Nanobody design against a Digenea calponin-homology domain

The target was a calponin-homology (CH) domain-containing protein from Digenea, possibly represented here by a single domain. The binder was a 113-residue nanobody (VHH).

Target sequence: MAQFRAEKAGFARDAQRRMEGKFDSETAAKVLRWIRMLPRPSNLTGPCVDSVMKIPQDIQSVSSDAFADYLIDGLTLGYITVCLDPSRLHTLQQNTWRVSDKPVFETARQRERIGLFLDFLGAFGVRGTSQFQTDQLYEKTGVAQVVTSLCQLGLEAERKPGYRGPAKFWS

Starting nanobody: QVQLQESGGGLVQAGGSLRLSCAASGNTSDVYNVGWYRQAPGKEREFVAAIMHRNKILYADSVKGRFTISRDNAKNTVYLQMNSLKPEDTAVYYCASLVDDYWGQGTQVTVSS

Here is the predicted structure of the unmutated complex.
């Protein structure tokens, strides 16, 4: 596999300190709790739901490695997407969101799911400097930035009309 | 159904170059998620390079710096430019539609010493 060196984005003092690998296990657990609290579309079944249900409901702390492992297959990220924007539910029928029984193709699908989530972050209004890059999650080279991105997604979500997640959870 | 046609393989001396093409046809715009893999006799098929949406490009360590993957959306074609070829690059090269689990038929690359 090719070696990638992703440069840390941003030079604002606070953002730079977060990106310098200051992973916060309690904040990461708060992200996972937030994900579990998002209202599941009533008829949704399949791999995205299976993935999110692996997250313990009342997790209080999580290591960087374990946090990444909950998200690395990209399926929970698809769940977040459709919880926050139900108009995208039909996209989960595409092959990308089905688990391949061939590891070479499943690896590619996992990266694609993460990339599609990054597109969603931008469309949803998360600023580019708050986003993460695929290999920060997939190769675990910048998991603190993944946490930051999901916190910012939560803040942005609370500002949207029609948000059905926990009120004032992030703000 | 997507169809993938590889071309550009052949015999080349060590240190030489080849350009492989993977042309996609049928009901697809799936040049966004294409990988190159190779298989030498008696070995497992191994990853070489991929180009994915958002122009995410991946290379195996063994080819990084020597191979370049690119795409031409107007031609529905993904290319693998292979420079500084070594005898150990000898293999059948396959392109794949990564999301649809689809392999091309392969093209032989042979690098003589």
């Amino acid at each position: 596999m090719a070696q990638f060196r992703a440069e840390k984005a941003g030079f604002a003092r606070d953002a730079q300190r977060r990106m310098e690998g200051k992973f916060d296990s309690e904040t990461a657990a708060k992200v996972l709790r937030w994900i579990r609290m998002l209202p599941r579309p009533s008829n949704l079944t399949g791999p995205c739901v299976d993935s999110v249900m692996k997250i313990p409901q009342d997790i209080q702390s999580v290591s960087s490695d374990a946090f990444a492992d909950y998200l690395i297959d990209g399926l929970t990220l698809g769940y977040i997407t459709v919880c926050l924007d139900p108009s995208r539910l039909h996209t989960l029928q595409q092959n990308t969101w089905r688990v391949s029984d061939k590891p070479v193709f499943e690896t590619a699908r996992q990266r694609e799911r993460i990339g599609l989530f990054l597109d969603f972050l931008g469309a949803f209004g998360v600023r580019g400097t708050s986003q993460f890059q695929t290999d920060q999650l997939y190769e675990k080279t910048g998991v603190a930035q993944v946490v930051t991105s999901l916190c910012q997604l939560g803040l942005e979500a609370e500002r949207k009309p029609g948000y059905r997640g926990p009120a004032k959870f992030w703000s | 159904q997507v169809q993938l046609q590889e071309s550009g393989g052949g015999l080349v001396q060590a240190g030489g170059s080849l350009r492989l093409s993977c042309a996609a046809s049928g009901n697809t715009s799936d040049v966004y998620n294409v990988g190159w893999y190779r298989q030498a006799p008696g070995k497992e098929r191994e990853f070489v390079a991929a180009i994915m949406h958002r122009n995410k490009i991946l290379y195996a360590d063994s080819v990084k710096g020597r191979f370049t993957i690119s795409r031409d959306n107007a031609k529905n074609t993904v290319y693998l430019q292979m420079n500084s070829l070594k005898p150990e690059d000898t293999a059948v090269y396959y392109c794949a539609s990564l999301v649809d689990d689809y392999w091309g038929q392969g093209t032989q690359v042979t690098v003589s010493s």

The site centred on a helical stretch of the target from V104 to E112, with loop residues N95, T96, S100 and K102 nearby. Numbering runs sequentially along each chain rather than by an antibody scheme. All structures and outcomes were computed from models of the interface, and none was measured. Every change was made in the nanobody, and each mutant was built on and compared with the best design so far.

1. N33K replaced a CDR1 asparagine that hydrogen-bonded to target E112. Recognition of the target was predicted to deteriorate sharply, and the starting design was kept. The mutant had no reliable modelled pose. Lysine complements glutamate in charge, but may have been too long for this space.

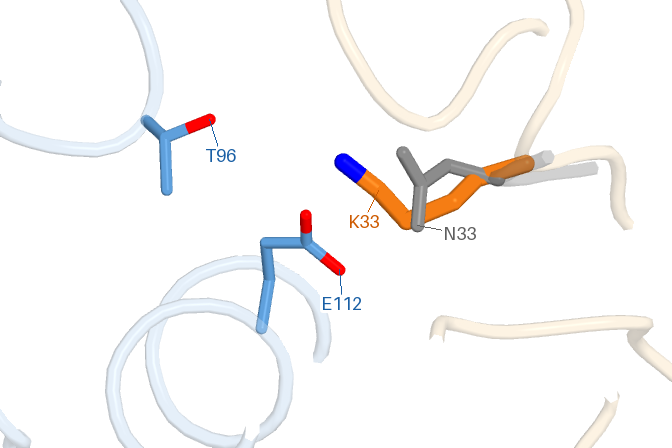
N33K near target T96 and E112, with the old side chain gray, the new one orange and target residues blue. Dashes in these pictures mark polar contacts in a single prediction; only those that persist from model to model count as bonds in the text.

2. R54Q and D101E were made together. In CDR2, R54 lay against target G115 and L118 and formed a salt bridge with D119. In CDR3, D101 touched target F105, hydrogen-bonded to S100 and paired with R109. The changes greatly strengthened predicted binding and were carried forward. The nanobody shifted, with Q54 hydrogen-bonding to target T134 and binder K56 pairing with target E139. E101 kept the aspartate's partners and added a salt bridge to target K102, despite nearing the target's own D101. Glutamate's extra reach plausibly helped, but neither change was tested alone.

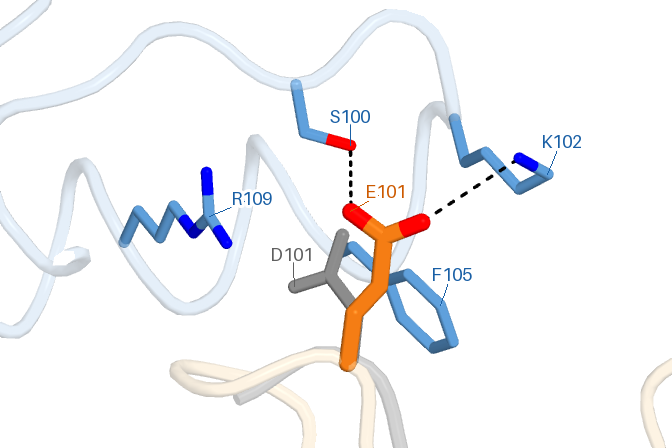
D101E with target S100, K102, F105 and R109.

3. N33T altered the asparagine that now both touched target A108 and hydrogen-bonded to E112. The mutant was modelled as a much poorer binder and was dropped. Threonine kept the hydrogen bond but lost A108, and the pose moved, separating framework F47 from target V104. The bond to E112 was apparently not enough without the right shape.

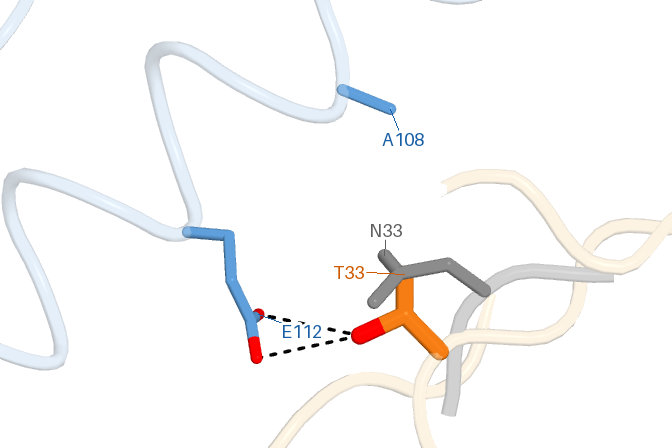
N33T with target A108 and E112.

4. A50V enlarged a CDR2 alanine that only grazed target V104. The prediction was a large impairment, so alanine stayed. Valine made no consistent contact with the target. The contacts did not explain the loss, though a branched side chain could have crowded its nanobody neighbours.

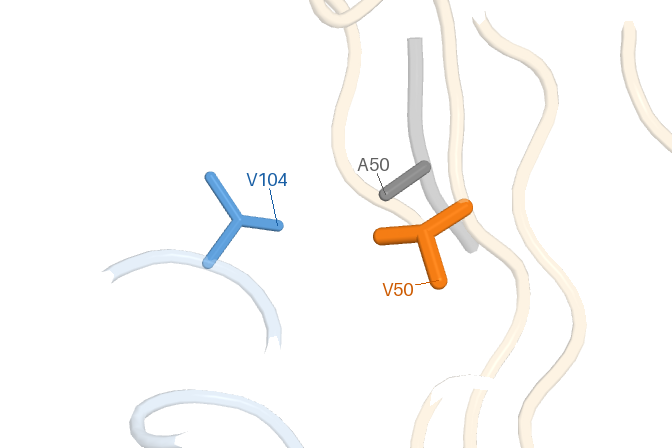
A50V beside target V104.

5. K56W and L98I changed both CDR2 and CDR3. K56 lay along target R111, despite their like charges, and paired with E139, while L98 rested on target V104, F105 and A108. With both introduced, predicted affinity fell steeply, and they were discarded. No dependable pose emerged. Losing the salt bridge, adding a bulky indole or reshaping the hydrophobic contact could each have contributed.

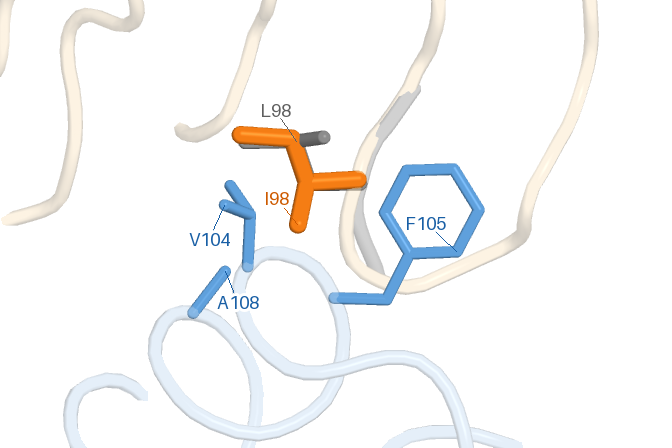
L98I with target V104, F105 and A108, the mutant overlaid on the earlier design's pose.

6. L98F put an aromatic ring in place of the leucine covering target V104, F105 and A108. Recognition was expected to worsen, and leucine was retained. Phenylalanine kept F105 and A108, reached E112 and made a backbone hydrogen bond to R109, but left V104. As the pose shifted, binder N33 lost both its contacts. The ring probably fitted this patch less well than leucine.

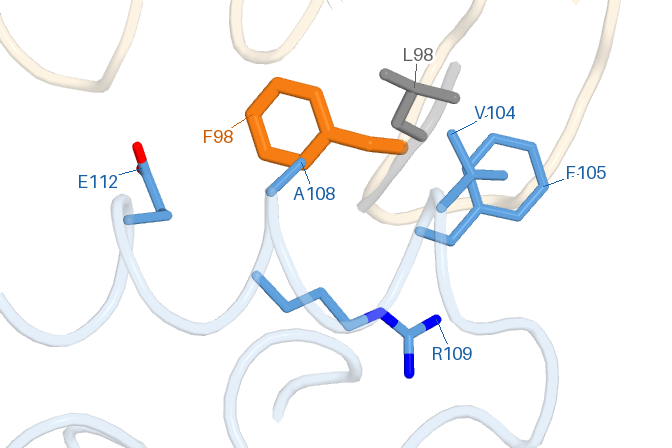
L98F with target V104, F105, A108, R109 and E112.

7. M52L exchanged a CDR2 methionine that sat against target T107 and A108. The change strengthened predicted binding and joined the best design so far. Leucine touched only A108, while binder N33 lost its hydrogen bond to target E112 and binder E101 its salt bridge to target R109. These contacts did not account for the gain. A compact, less flexible side chain may simply have suited the small alanine.

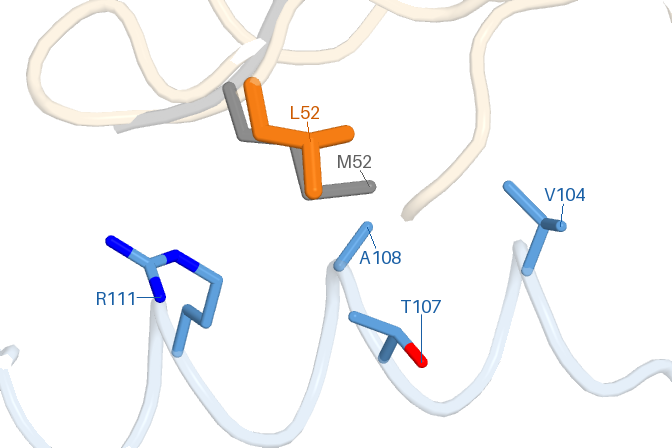
M52L with target V104, T107, A108 and R111.

8. L98V and D100N were combined in CDR3, where L98 covered target V104, F105 and A108, and D100 hydrogen-bonded to target N95. The mutant was computed to be a severely compromised binder and was set aside. It could not be placed on the target with confidence. Valine may have been too short to span the patch, though the loss of charge at position 100 was not separated from this.

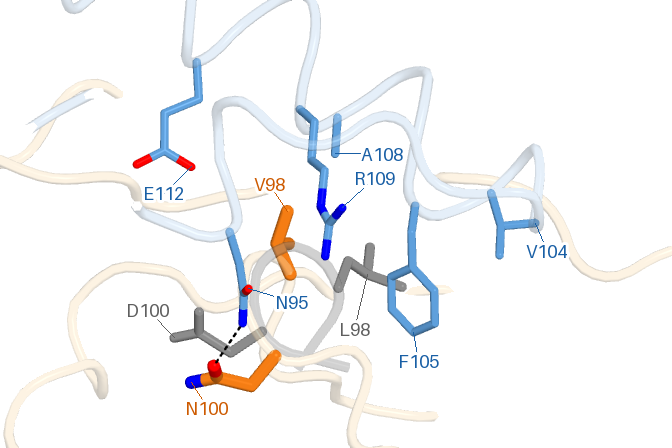
L98V and D100N with target N95, V104, F105, A108, R109 and E112.

9. Q54N shortened the glutamine bonded to target T134, and L98Y replaced the leucine on target V104, F105 and A108. The pair was a predicted impairment and was not kept. In a shifted pose, N54 lost T134 and only brushed target D119. Y98 hydrogen-bonded to target E112 but, like phenylalanine, gave up V104. Either the shorter reach or the larger ring could have been responsible.

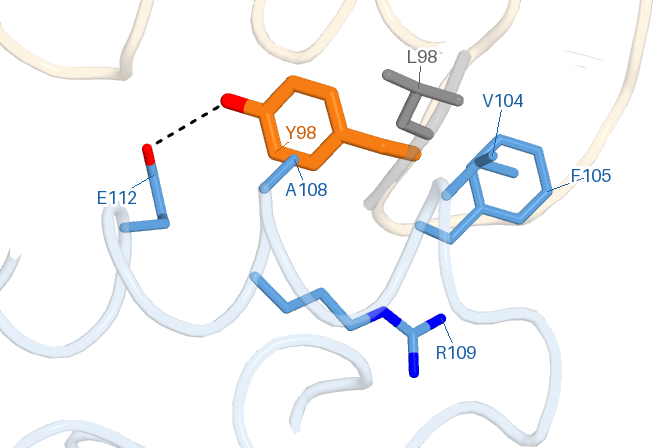
L98Y with target V104, F105, A108, R109 and E112.

10. A96M lengthened an alanine at the base of CDR3 that had only marginal contact with target F105. Predicted affinity dropped heavily, and the change was rejected. Methionine did pack against F105, but framework W103 lost that ring, and binder E101 no longer packed against target K102. The new side chain seemed to displace useful contacts in making its own.

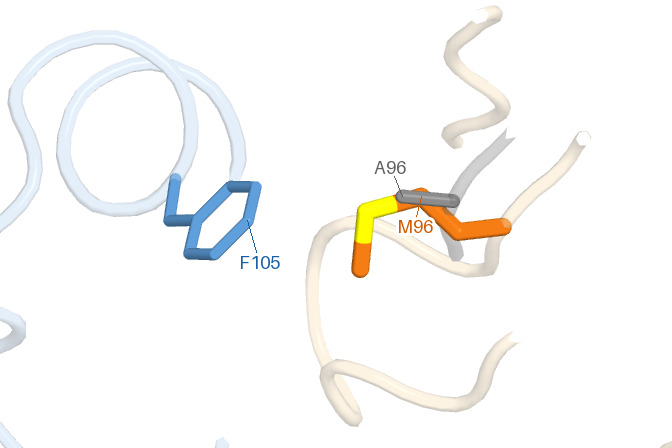
A96M beside target F105.

11. L98I and V99M changed adjacent CDR3 residues. L98 touched target V104, F105 and A108, while V99 touched target T96, A108 and R109 and hydrogen-bonded to R109 through the backbone. Modelled recognition deteriorated greatly, so neither was adopted. I98 lost V104, and M99 left A108 while reaching N95 and E112. The nanobody moved, and its N33 and L52 also came off A108. Uncovering that alanine was a plausible cause, though it could not be assigned to one change.

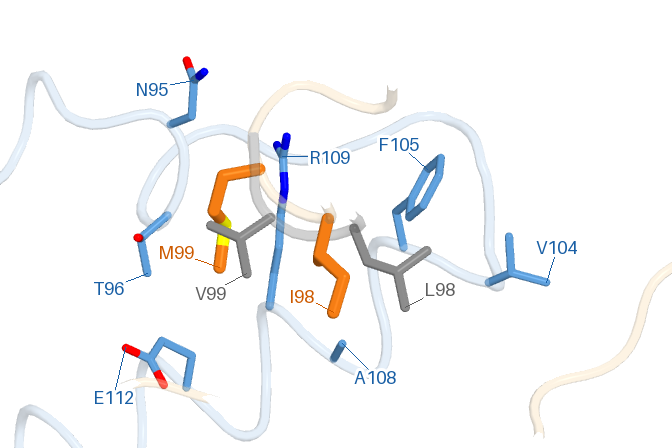
L98I and V99M with target N95, T96, V104, F105, A108, R109 and E112.

12. N33R and L52F enlarged two residues that both rested on target A108. They greatly weakened predicted binding and were abandoned. Both side chains went to target E112 instead, arginine forming a salt bridge and phenylalanine packing against it. The pose shifted, and framework Y37 and F47 lost target F105 and V104, respectively. The added bulk probably could not be accommodated over A108.

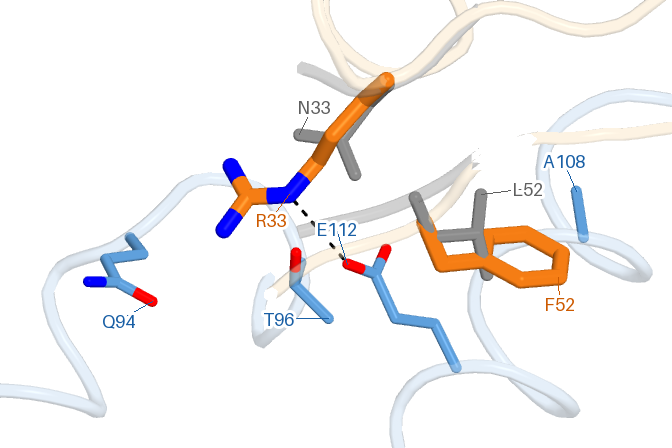
N33R and L52F with target Q94, T96, A108 and E112, the old binder overlaid on the new pose.

13. H53I and Q54E were made in CDR2. H53 made only glancing contact with target R111, E112 and G115, and Q54 hydrogen-bonded to target T134. The mutant was predicted to be an improved binder and became the best design so far. I53 packed against R111 and E112, E54 kept the T134 bond, and binder N33 regained its bond to target E112. Isoleucine may have suited the aliphatic stems of those charged residues, but its share of the gain was not isolated.

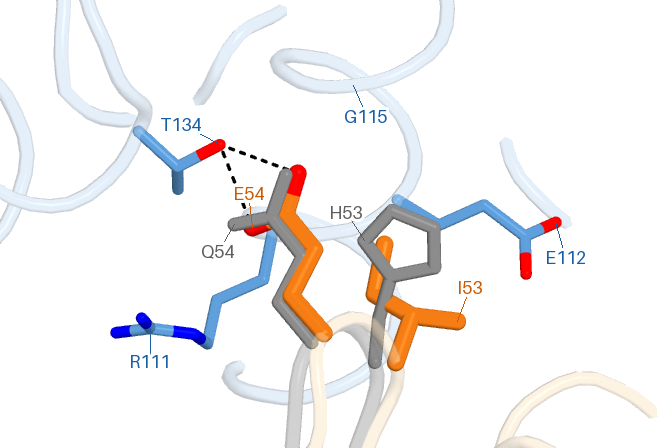
H53I and Q54E with target R111, E112, G115 and T134.

14. E54V and E101Q removed two negative charges. E54 hydrogen-bonded to target T134, and E101 packed against target K102 and F105 and formed a salt bridge with K102. The computed result was a large impairment, so both glutamates stayed. V54 found no stable partner. Q101 kept F105 and hydrogen-bonded to target S100 and R109, but lost K102. These neutral bonds apparently did not make up for the missing salt bridge, the missing T134 bond, or both.

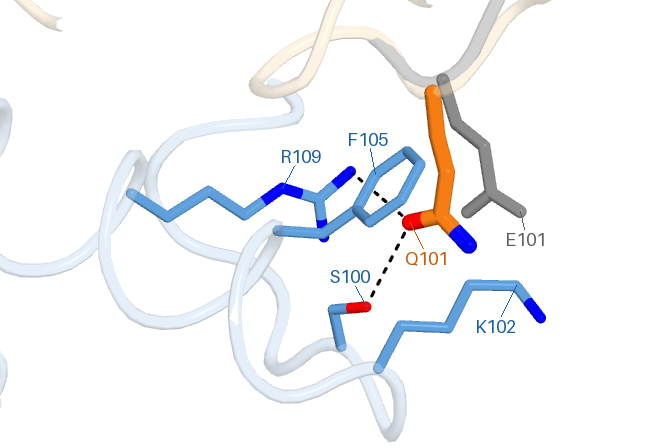
E101Q with target S100, K102, F105 and R109.

15. L52K replaced the leucine on target A108, and S97Y replaced a CDR3 serine at the edge of target F105. With these introduced, expected affinity fell sharply, and the mutant was discarded. The model gave no trustworthy pose. A positive charge on a nonpolar surface near target R111 could have been costly, as could a large ring in a serine's space.

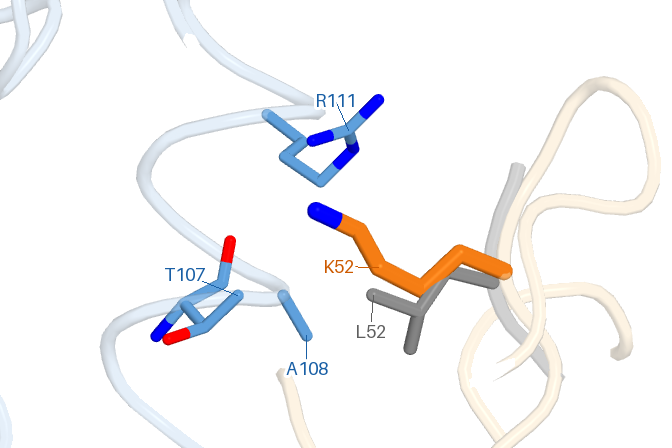
L52K with target T107, A108 and R111, the mutant overlaid on the earlier design's pose.

16. L58I and D100N altered a CDR2 leucine that skimmed target V104 and T107 and the aspartate bonded to target N95. Predicted recognition continued essentially unaltered, and the changes were not taken up. I58 remained peripheral, near T107, and N100 kept the N95 bond. That bond seemed not to need a charge, which made L98V the likelier cause of the loss in mutant 8.

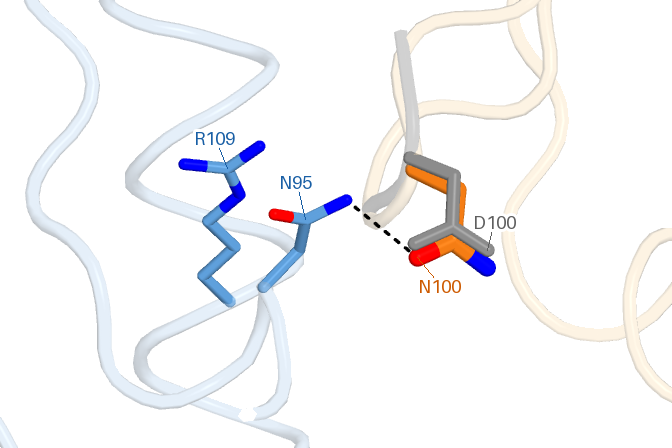
D100N with target N95 and R109.

17. V99I added a carbon to the valine that touched target T96, A108 and R109 and made a backbone hydrogen bond to R109. It left predicted binding about the same, and valine was retained. Isoleucine preserved all those contacts and also reached target N95 and E112. The extra contact with these polar residues apparently added little.

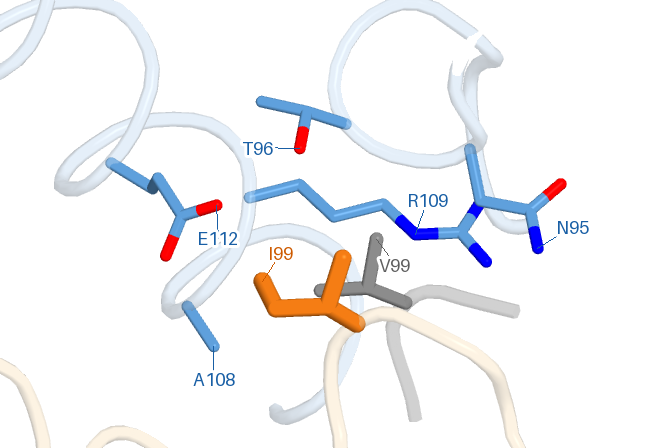
V99I with target N95, T96, A108, R109 and E112.

The best design overall was mutant 13, which differed from the start by M52L, H53I, R54E and D101E. It had a confidently modelled interface and was predicted to bind far better than the starting nanobody.

Final nanobody: QVQLQESGGGLVQAGGSLRLSCAASGNTSDVYNVGWYRQAPGKEREFVAAILIENKILYADSVKGRFTISRDNAKNTVYLQMNSLKPEDTAVYYCASLVDEYWGQGTQVTVSS

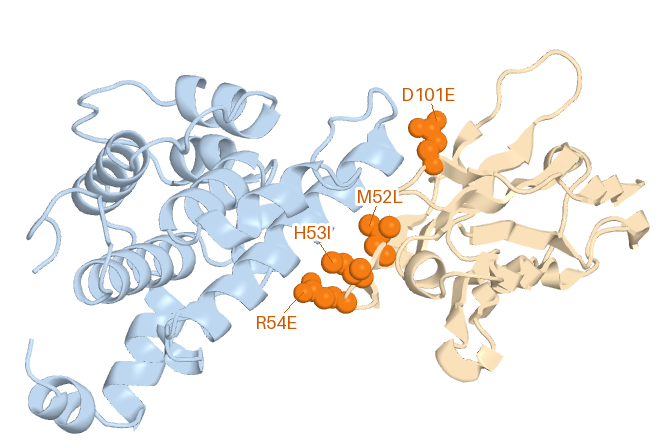
The whole final complex, with the target pale blue, the nanobody pale orange and side chains that differ from the start as orange spheres.

For this target, the predictions favored a close hydrophobic fit over target V104, F105 and A108. Binder L98 spanned all three, and every mutant that replaced it fared worse. Framework F47 covered V104, framework Y37 and W103 met F105, and binder N33, L52 and V99 surrounded A108. Moderate size was preferred here: asparagine at 33, leucine at 52, and valine or isoleucine at 99.

Around that core, the favored design set binder I53 against target R111 and E112 and used polar side chains with enough reach: glutamine or glutamate at 54 for target T134, lysine at 56 for target E139, and glutamate at 101 for target K102. These preferences were less certain because they came from paired changes. Aspartate or asparagine at 100 served for target N95.

The predictions argued against enlarging binder A50 or A96, placing long basic side chains at 33, and using aromatic or beta-branched residues at 98. New contacts generally did not pay when they shifted the nanobody and loosened its fit over target V104 and A108.